Biochemist: The target is a dienelactone hydrolase family protein from Nostoc, and the site spans helices, a strand and nearby loops. The binder is a nanobody.

Target sequence: MASPNSTGKVGSVGFCLGGKLAYFMAIRTDADANVSYYGVDIDKNLGEATKIQKPLILHLGENDEFVSPTAQASIQQGMKDNPLVTIYRYEGVSHGFNRVGSSAYRQEAAELARDRTLAFLKQHLGSGVKV

Starting nanobody: QVQLVESGGGLVQAGDSLRLACAASGIIFRIYEMGWFRQAPGKEREYIARISSLGSRTYYADSVKGRYTISRDNAKNTAYLQMNSLKPEDTANYYCAASKNTWDTTSPSWYDYWGQGTQVTVSS

Modelled complex:
């Protein structure tokens, strides 16, 4: 059954601390698609990564001061074999690169991350997703 | 359905140039990294070049660095490989490929979609 306005599916999108929440949504809830922008402390919670049961994408900034290169490597290693997880890394950008108006904002990376997020949400939530 | 279609191959003389094109359909082209690989008869598929989703970063295998240039036109959903100063050892079937992965994309296993290839033959 298809509806032009809704599929009955639910997504989550979170930034920074909300990005940590989106990771846990993919583990602990039935949310159908989950998007984490520069989620903090995910590397400190990889013990639950084997429990990810719903689609999840992570957007990580290469130069993120709160999500270090070591943390990013741990996240990749902990999730690399899970087909539900896709990790995108953005060269030359820092924490908060998607926040318009901040000094961290980087338009090209933010627009690419948005395109990837929209494609992901459309894939897993169907035509009822509005952005 | 996703399709990547290469074109521009052919028979050329050593020292000549060729430009390959890879036309994509069935994907949102701009979110993918694009790569070029080649395979000579009896040899394994060899990484040649890759380009980031927005075209801001390009990378080359040492065997072609300085002679080949990868580019993309996201408005036309097309990637290109400009090959200059061609040598007989460049003779191969050339493949374009697309990957959502932004980590190590020099290995064929990281690419999600592949073209069927276009033959380049360089005579001495």
């Amino acid at each position: 059954m298809a509806s032009p306005n809704s599929t009955g599916k639910v997504g989550s999108v979170g930034f920074c601390l909300g990005g940590k929440l989106a990771y846990f949504m993919a583990i602990r809830t039935d949310a159908d698609a989950n998007v984490s922008y520069y989620g903090v402390d995910i590397d400190k919670n990889l013990g639950e990564a084997t429990k990810i049961q719903k689609p999840l994408i992570l957007h990580l900034g290469e130069n993120d001061e709160f999500v270090s290169p070591t943390a990013q490597a741990s996240i990749q290693q902990g999730m690399k074999d899970n087909p539900l997880v896709t990790i995108y890394r953005y060269e030359g950008v820092s924490h908060g690169f998607n926040r318009v108006g901040s000094s961290a904002y980087r338009q090209e990376a933010a627009e690419l991350a948005r395109d990837r997020t929209l494609a992901f949400l459309k894939q897993h939530l169907g035509s009822g997703v509005k952005v | 359905q996703v399709q990547l279609v290469e074109s521009g191959g052919g028979l050329v003389q050593a020292g000549d140039s060729l430009r390959l094109a890879c036309a994509a359909s069935g994907i949102i082209f701009r979110i993918y990294e694009m790569g070029w690989f080649r395979q000579a008869p009896g040899k394994e598929r060899e990484y040649i070049a890759r380009i980031s989703s927005l075209g801001s970063r390009t990378y080359y295998a040492d065997s072609v660095k300085g002679r080949y240039t990868i580019s993309r036109d996201n408005a036309k959903n097309t990637a290109y490989l400009q090959m200059n100063s061609l040598k007989p050892e460049d003779t191969a079937n050339y493949y374009c490929a697309a990957s959502k992965n932004t980590w190590d994309t020099t290995s064929p296993s990281w690419y999600d979609y592949w073209g069927q290839g276009t033959q380049v033959t360089v005579s001495s």

Structural biologist: All structures and binding outcomes here are computed, not measured. Numbering runs sequentially along each chain, without an antibody scheme. Mutations are always in the binder, and each step is compared with the reference, the best design so far.

Biochemist: First come Ile28 to Leu in CDR1 and Ser53 to Arg in CDR2. Ile28 grazes target Ala119, while Ser53 rests on target Leu112 and hydrogen-bonds to Arg116. Better, worse or a tie?

Structural biologist: Predicted to be far worse, with no reliable binding pose. An arginine at 53 may crowd the helix and repel target Arg116, though neither mutation is tested alone.

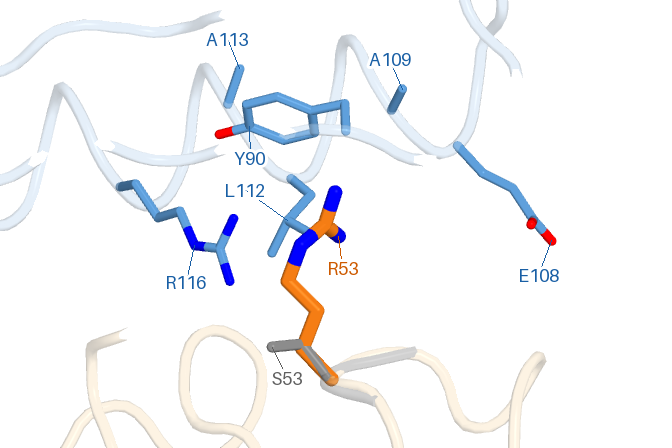
Ser53 to Arg, overlaid on the earlier pose near target Leu112 and Arg116, with the old side chain gray, the new one orange and target residues blue. Here and below, any dashes link polar atoms that lie close in one sampled model; a bond that most other predictions lack is treated as absent in the text.

Biochemist: Is the variant with Arg30 to Tyr and Ser53 to Phe predicted to bind better or worse than the reference? Arg30 forms a salt bridge with target Asp115, on the helix Ser53 contacts.

Structural biologist: Much worse, by prediction, and the nanobody's placement is uncertain. Both the lost charge pair and the extra bulk at 53 are plausible causes.

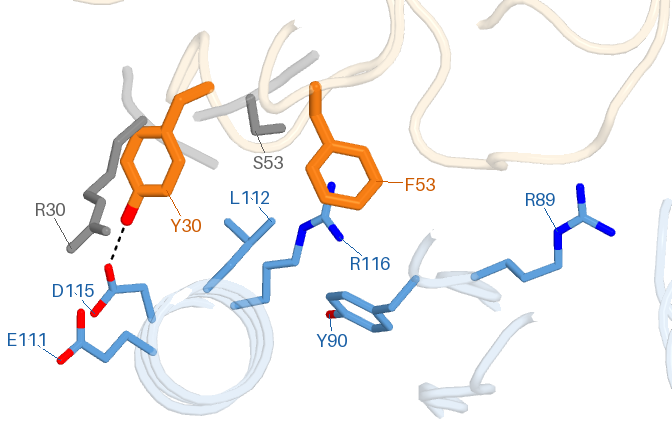
Ser53 to Phe and Arg30 to Tyr, with target Leu112, Asp115 and Arg116.

Biochemist: Is Arg30 to Asp with Arg57 to Tyr beneficial? These arginines pair with target Asp115 and Glu91, respectively.

Structural biologist: No, it is modelled as highly detrimental, and no convincing pose emerges. Two acidic target residues lose their partners, and binder Asp30 probably repels Asp115.

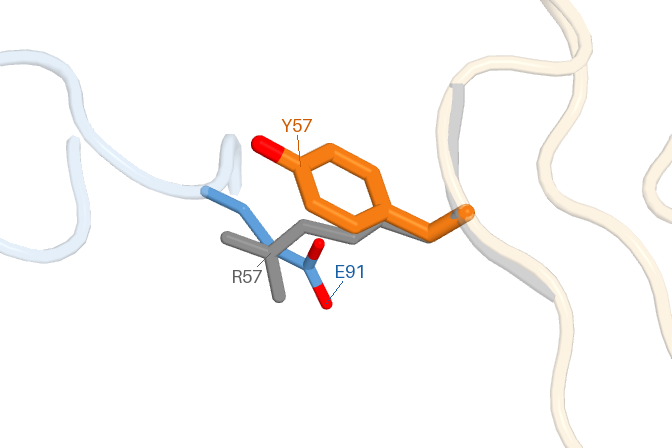
Arg57 to Tyr, overlaid on the earlier pose beside target Glu91.

Biochemist: Is modelled binding impaired by Ile28 to Arg, Arg30 to Tyr and Tyr59 to Arg? The first two original residues meet target Ala119 and Asp115, and Tyr59 hydrogen-bonds to target Glu91.

Structural biologist: Yes, predicted binding is impaired, and the pose is unreliable. Removing Arg30 again raises suspicion that its salt bridge matters, but other mutations always accompany it.

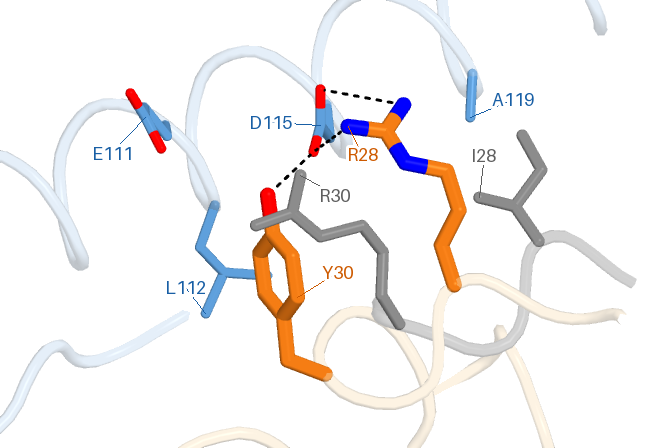
Arg30 to Tyr and Ile28 to Arg, near target Asp115 and Ala119.

Biochemist: How would you tag Ile28 to Thr, Ser53 to Ala and Thr105 to Ser: better, worse or tie? Ile28 brushes target Ala119, Ser53 meets target Leu112 and Arg116, and Thr105 in CDR3 has no stable contact.

Structural biologist: Far better in the prediction, so this becomes the reference. Ala53 stays against Leu112 without the Arg116 hydrogen bond, while Thr28 and Ser105 make no lasting contact. Binder Lys100 gains packing against target Thr86, and Asn101 bonds to the target's Ile87 backbone, while binder Thr102 loses its bond to the Arg89 backbone. A small nonpolar side chain may suit Leu112, but the mutations share the credit.

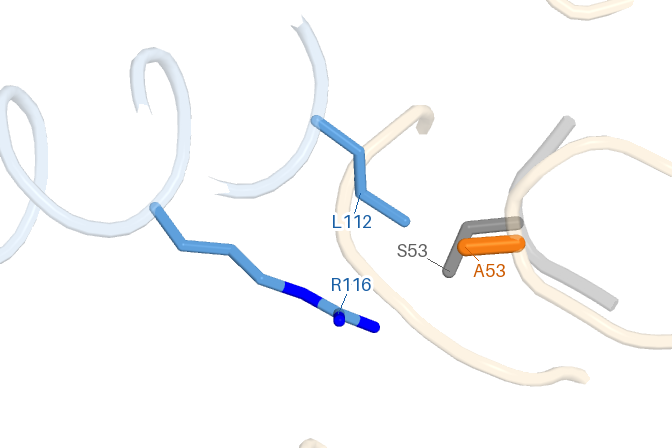
Ser53 to Ala, with target Leu112 and Arg116.

Biochemist: Would a variant with Lys100 to Leu and Asn101 to Gly be expected to bind better or worse than this reference? Lys100 lies against target Thr86 and Tyr88, and Asn101 has that bond to Ile87.

Structural biologist: Far worse, as computed. Leu100 only skims those two residues, and Gly101 has no steady partner. A branched leucine may fit this strand less well than a long, flexible lysine.

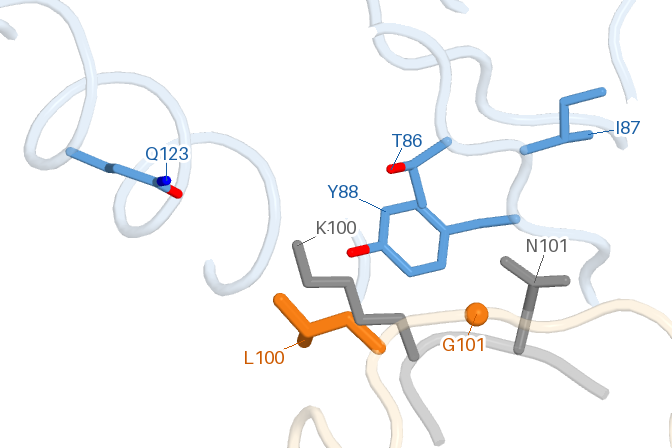
Lys100 to Leu and Asn101 to Gly, beside target Thr86, Ile87 and Tyr88.

Biochemist: Take Lys100 to Leu and Asn101 to Gly again, adding Thr106 to Asp at a position without stable contacts. Is that beneficial?

Structural biologist: No, it is predicted to be detrimental, though less severely. Leu100 packs against target Tyr88, and Gly101 grazes the strand. At target Arg89, binder Thr102 regains its bond and Asp104 loses a salt bridge. Asp106 has no steady contact, so any softening of the loss is presumably indirect.

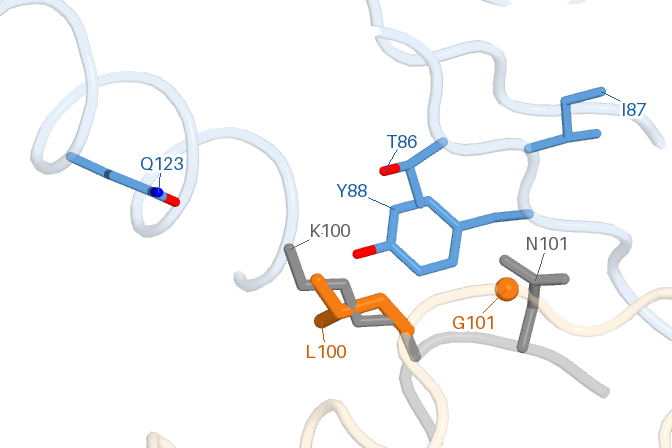
Lys100 to Leu and Asn101 to Gly, with target Thr86, Ile87, Tyr88 and Gln123.

Biochemist: Do Lys100 to Leu and Thr106 to Asp impair predicted binding when Asn101, the partner of target Ile87, stays?

Structural biologist: Yes, modelled binding is impaired. Leu100 keeps target Tyr88 but not Thr86, Asp106 still has no partner, and binder Trp103 loses target Gln72. Keeping Asn101 brings no rescue, which points toward the leucine.

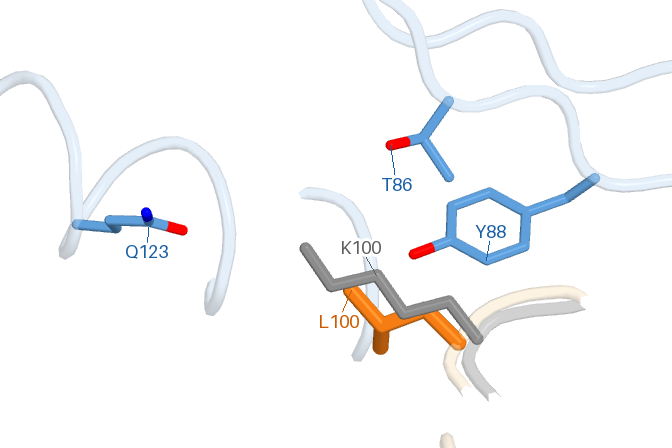
Lys100 to Leu, near target Thr86, Tyr88 and Gln123.

Biochemist: Next are Tyr32 to Asn, Lys100 to Leu and Asn101 to Gly. Tyr32 has no stable target contact, while the other two meet the strand. Better, worse or tie?

Structural biologist: Far worse, by prediction. The Leu100 backbone bonds to target Tyr88, Gly101 brushes the strand, and binder Thr102 bonds to the Arg89 backbone. Those contacts evidently don't compensate, and Tyr32 may help support the binder's loops.

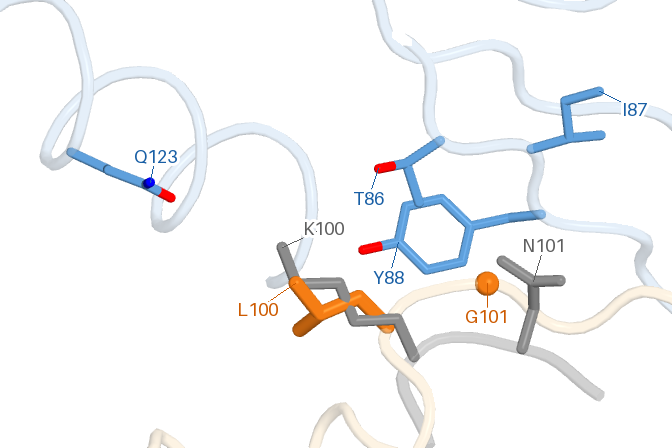
Lys100 to Leu and Asn101 to Gly, alongside target Thr86, Ile87 and Tyr88.

Biochemist: With Ile31 to Thr and Tyr59 to Gln, is the nanobody predicted to bind better or worse? Ile31 nestles against target Leu112, Asp115 and Arg116, its backbone bonding to Arg116. Tyr59 bonds to target Glu91.

Structural biologist: Neither; predicted binding is about the same, so the reference stays. Thr31 keeps all but the Asp115 contact, and Gln59 has no steady partner. Binder Arg57 loses its Glu91 salt bridge and Lys100 its strand packing, perhaps offset by binder Leu54 reaching target Glu91 and Ala109.

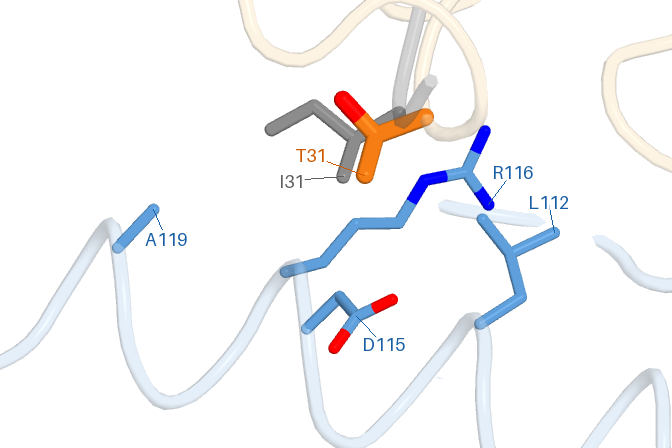
Ile31 to Thr, with target Leu112, Asp115 and Arg116.

Biochemist: Can Tyr32 to Asn with Lys100 to Leu be considered beneficial? Of the original pair, only Lys100 steadily touches the target, at Thr86 and Tyr88.

Structural biologist: No, it is computed to be very detrimental. Leu100 retains only Tyr88, and Asn32 has no lasting contact. Those contacts don't explain so large a loss, again suggesting a supporting role for Tyr32.

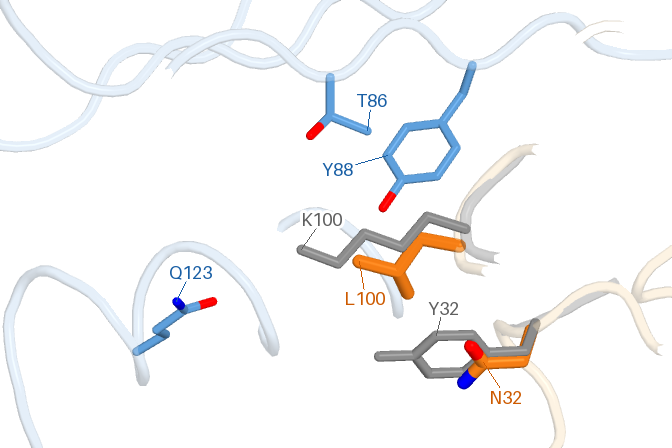
Lys100 to Leu and Tyr32 to Asn, with target Thr86, Tyr88 and Gln123.

Biochemist: Is computed binding impaired by Tyr32 to Leu, Ala53 to Ser and Ser99 to Arg? Only Ala53 has a stable partner, target Leu112.

Structural biologist: Yes, severely, in the prediction. Ser53 recovers its bond to target Arg116, while Leu32 and Arg99 lack steady contacts. Binder Lys100 trades target Thr86 for Gln123, Thr102 bonds to the target's Ile87 backbone, and Trp103 loses target Gln72 and Arg89. Losing Tyr32 or Ala53 could be responsible; extra hydrogen bonds guarantee nothing.

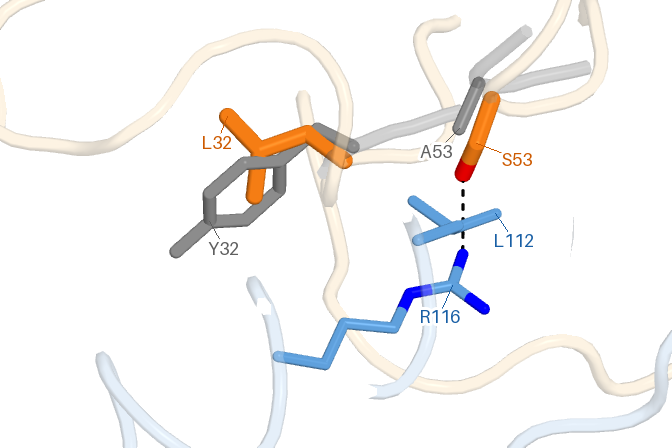
Ala53 to Ser and Tyr32 to Leu, with target Leu112 and Arg116.

Biochemist: Now Ile31 to Tyr, Leu54 to Ser and Trp103 to Phe. Ile31 sits on the target helix, Leu54 against target Glu108 and Leu112, and Trp103 against target Gln72, Gln76, Ile87 and Arg89. Which tag applies?

Structural biologist: Far worse as modelled, with no dependable pose. Three packing residues change together, so crowding at 31 or reduced hydrophobic surface at 54 and 103 could each contribute.

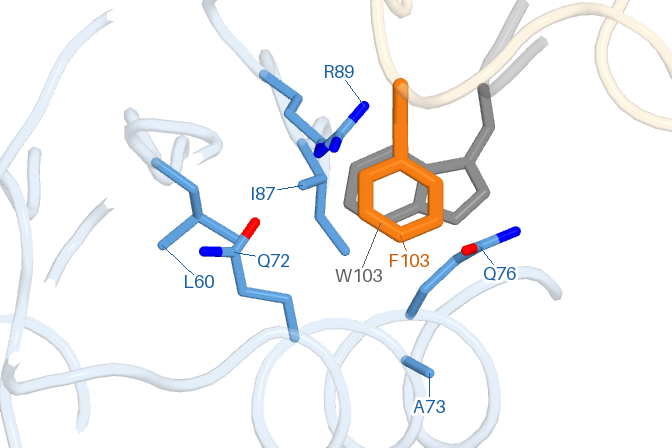
Trp103 to Phe, among target Gln72, Gln76, Ile87 and Arg89.

Biochemist: Would a variant with Ser99 to Arg and Asn101 to Gly be expected to bind better or worse? Ser99 has no stable contact, and Asn101 bonds to the target's Ile87 backbone.

Structural biologist: Better, by prediction, making this the reference. Arg99 has no steady partner, and Gly101 only brushes the strand. However, binder Thr102 gains backbone hydrogen bonds to target Gln76 and the Ile87 backbone, and packs against Tyr88. Binder Lys100 leaves Thr86 and Tyr88, and Trp103 leaves Gln72. Glycine may let the loop settle along the strand, but both mutations also appear in losing variants, so context seems to matter.

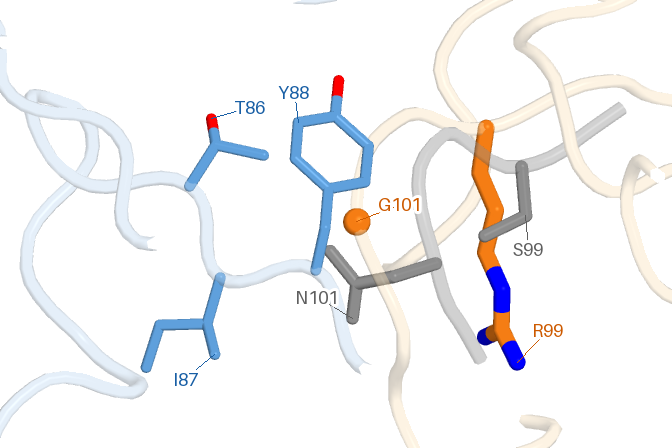
Asn101 to Gly and Ser99 to Arg, with target Thr86, Ile87 and Tyr88.

Biochemist: Are Ser52 to Arg, Arg57 to Ile and Gly101 to Asp beneficial together? Ser52 grazes target Glu91, Arg57 forms salt bridges with target Glu62 and Glu91, and Gly101 skims the strand.

Structural biologist: No, they are predicted to be strongly detrimental. Arg52 takes over both salt bridges and bonds to the backbone of target Arg89, but sits near its positive charge. Ile57 rests on Glu91, and Asp101 pairs with target Arg116. Binder Trp103 gains packing, yet Ser56 loses its bond to target Glu91, and Thr102 loses target Gln76 and Tyr88. Repulsion and a disturbed CDR3 may outweigh the new charge pairs.

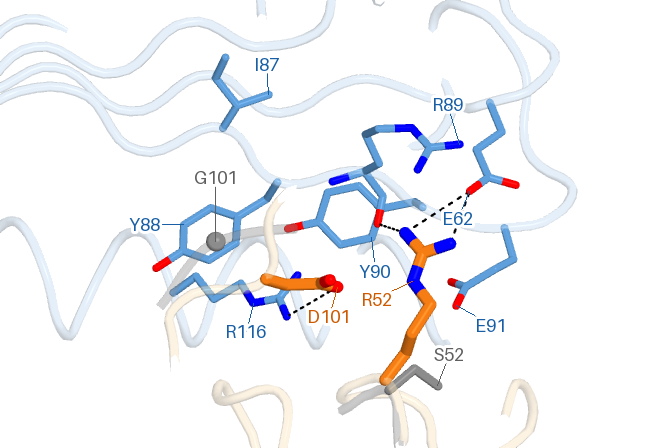
Ser52 to Arg and Gly101 to Asp, with target Glu62, Arg89, Glu91 and Arg116.

Biochemist: Which design is best overall?

Structural biologist: The one carrying Ile28 to Thr, Ser53 to Ala, Ser99 to Arg, Asn101 to Gly and Thr105 to Ser. It is predicted to bind far better than the start, with a confidently modelled interface.

Final sequence: QVQLVESGGGLVQAGDSLRLACAASGITFRIYEMGWFRQAPGKEREYIARISALGSRTYYADSVKGRYTISRDNAKNTAYLQMNSLKPEDTANYYCAARKGTWDSTSPSWYDYWGQGTQVTVSS

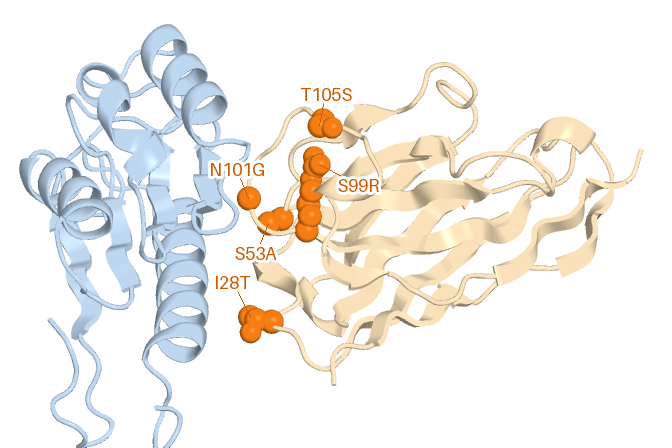
The final complex, with the target pale blue, the binder pale orange and side chains that differ from the start as orange spheres.

Biochemist: What does this target want from a binder?

Structural biologist: The predictions favor nonpolar packing around target Leu112 from binder Ile31, a small Ala53 and Leu54, although threonine appears tolerable at 31. They favor arginines at binder 30 and 57, facing target Asp115 and the Glu62 and Glu91 pair. In CDR3, they favor Gly101 together with Arg99, Thr102 bonding along the target strand, and Lys100 reaching target Gln123. The large rings of binder Trp103 and Trp110 cover target Lys80, with Trp103 also on Ile87.

The cautions all come from combined mutations, but the predictions argue against bulk at binder 53, leucine at 100, removing Arg30 or Arg57, placing positive charge beside target Arg89, and replacing binder Tyr32, even though it has no steady target contact.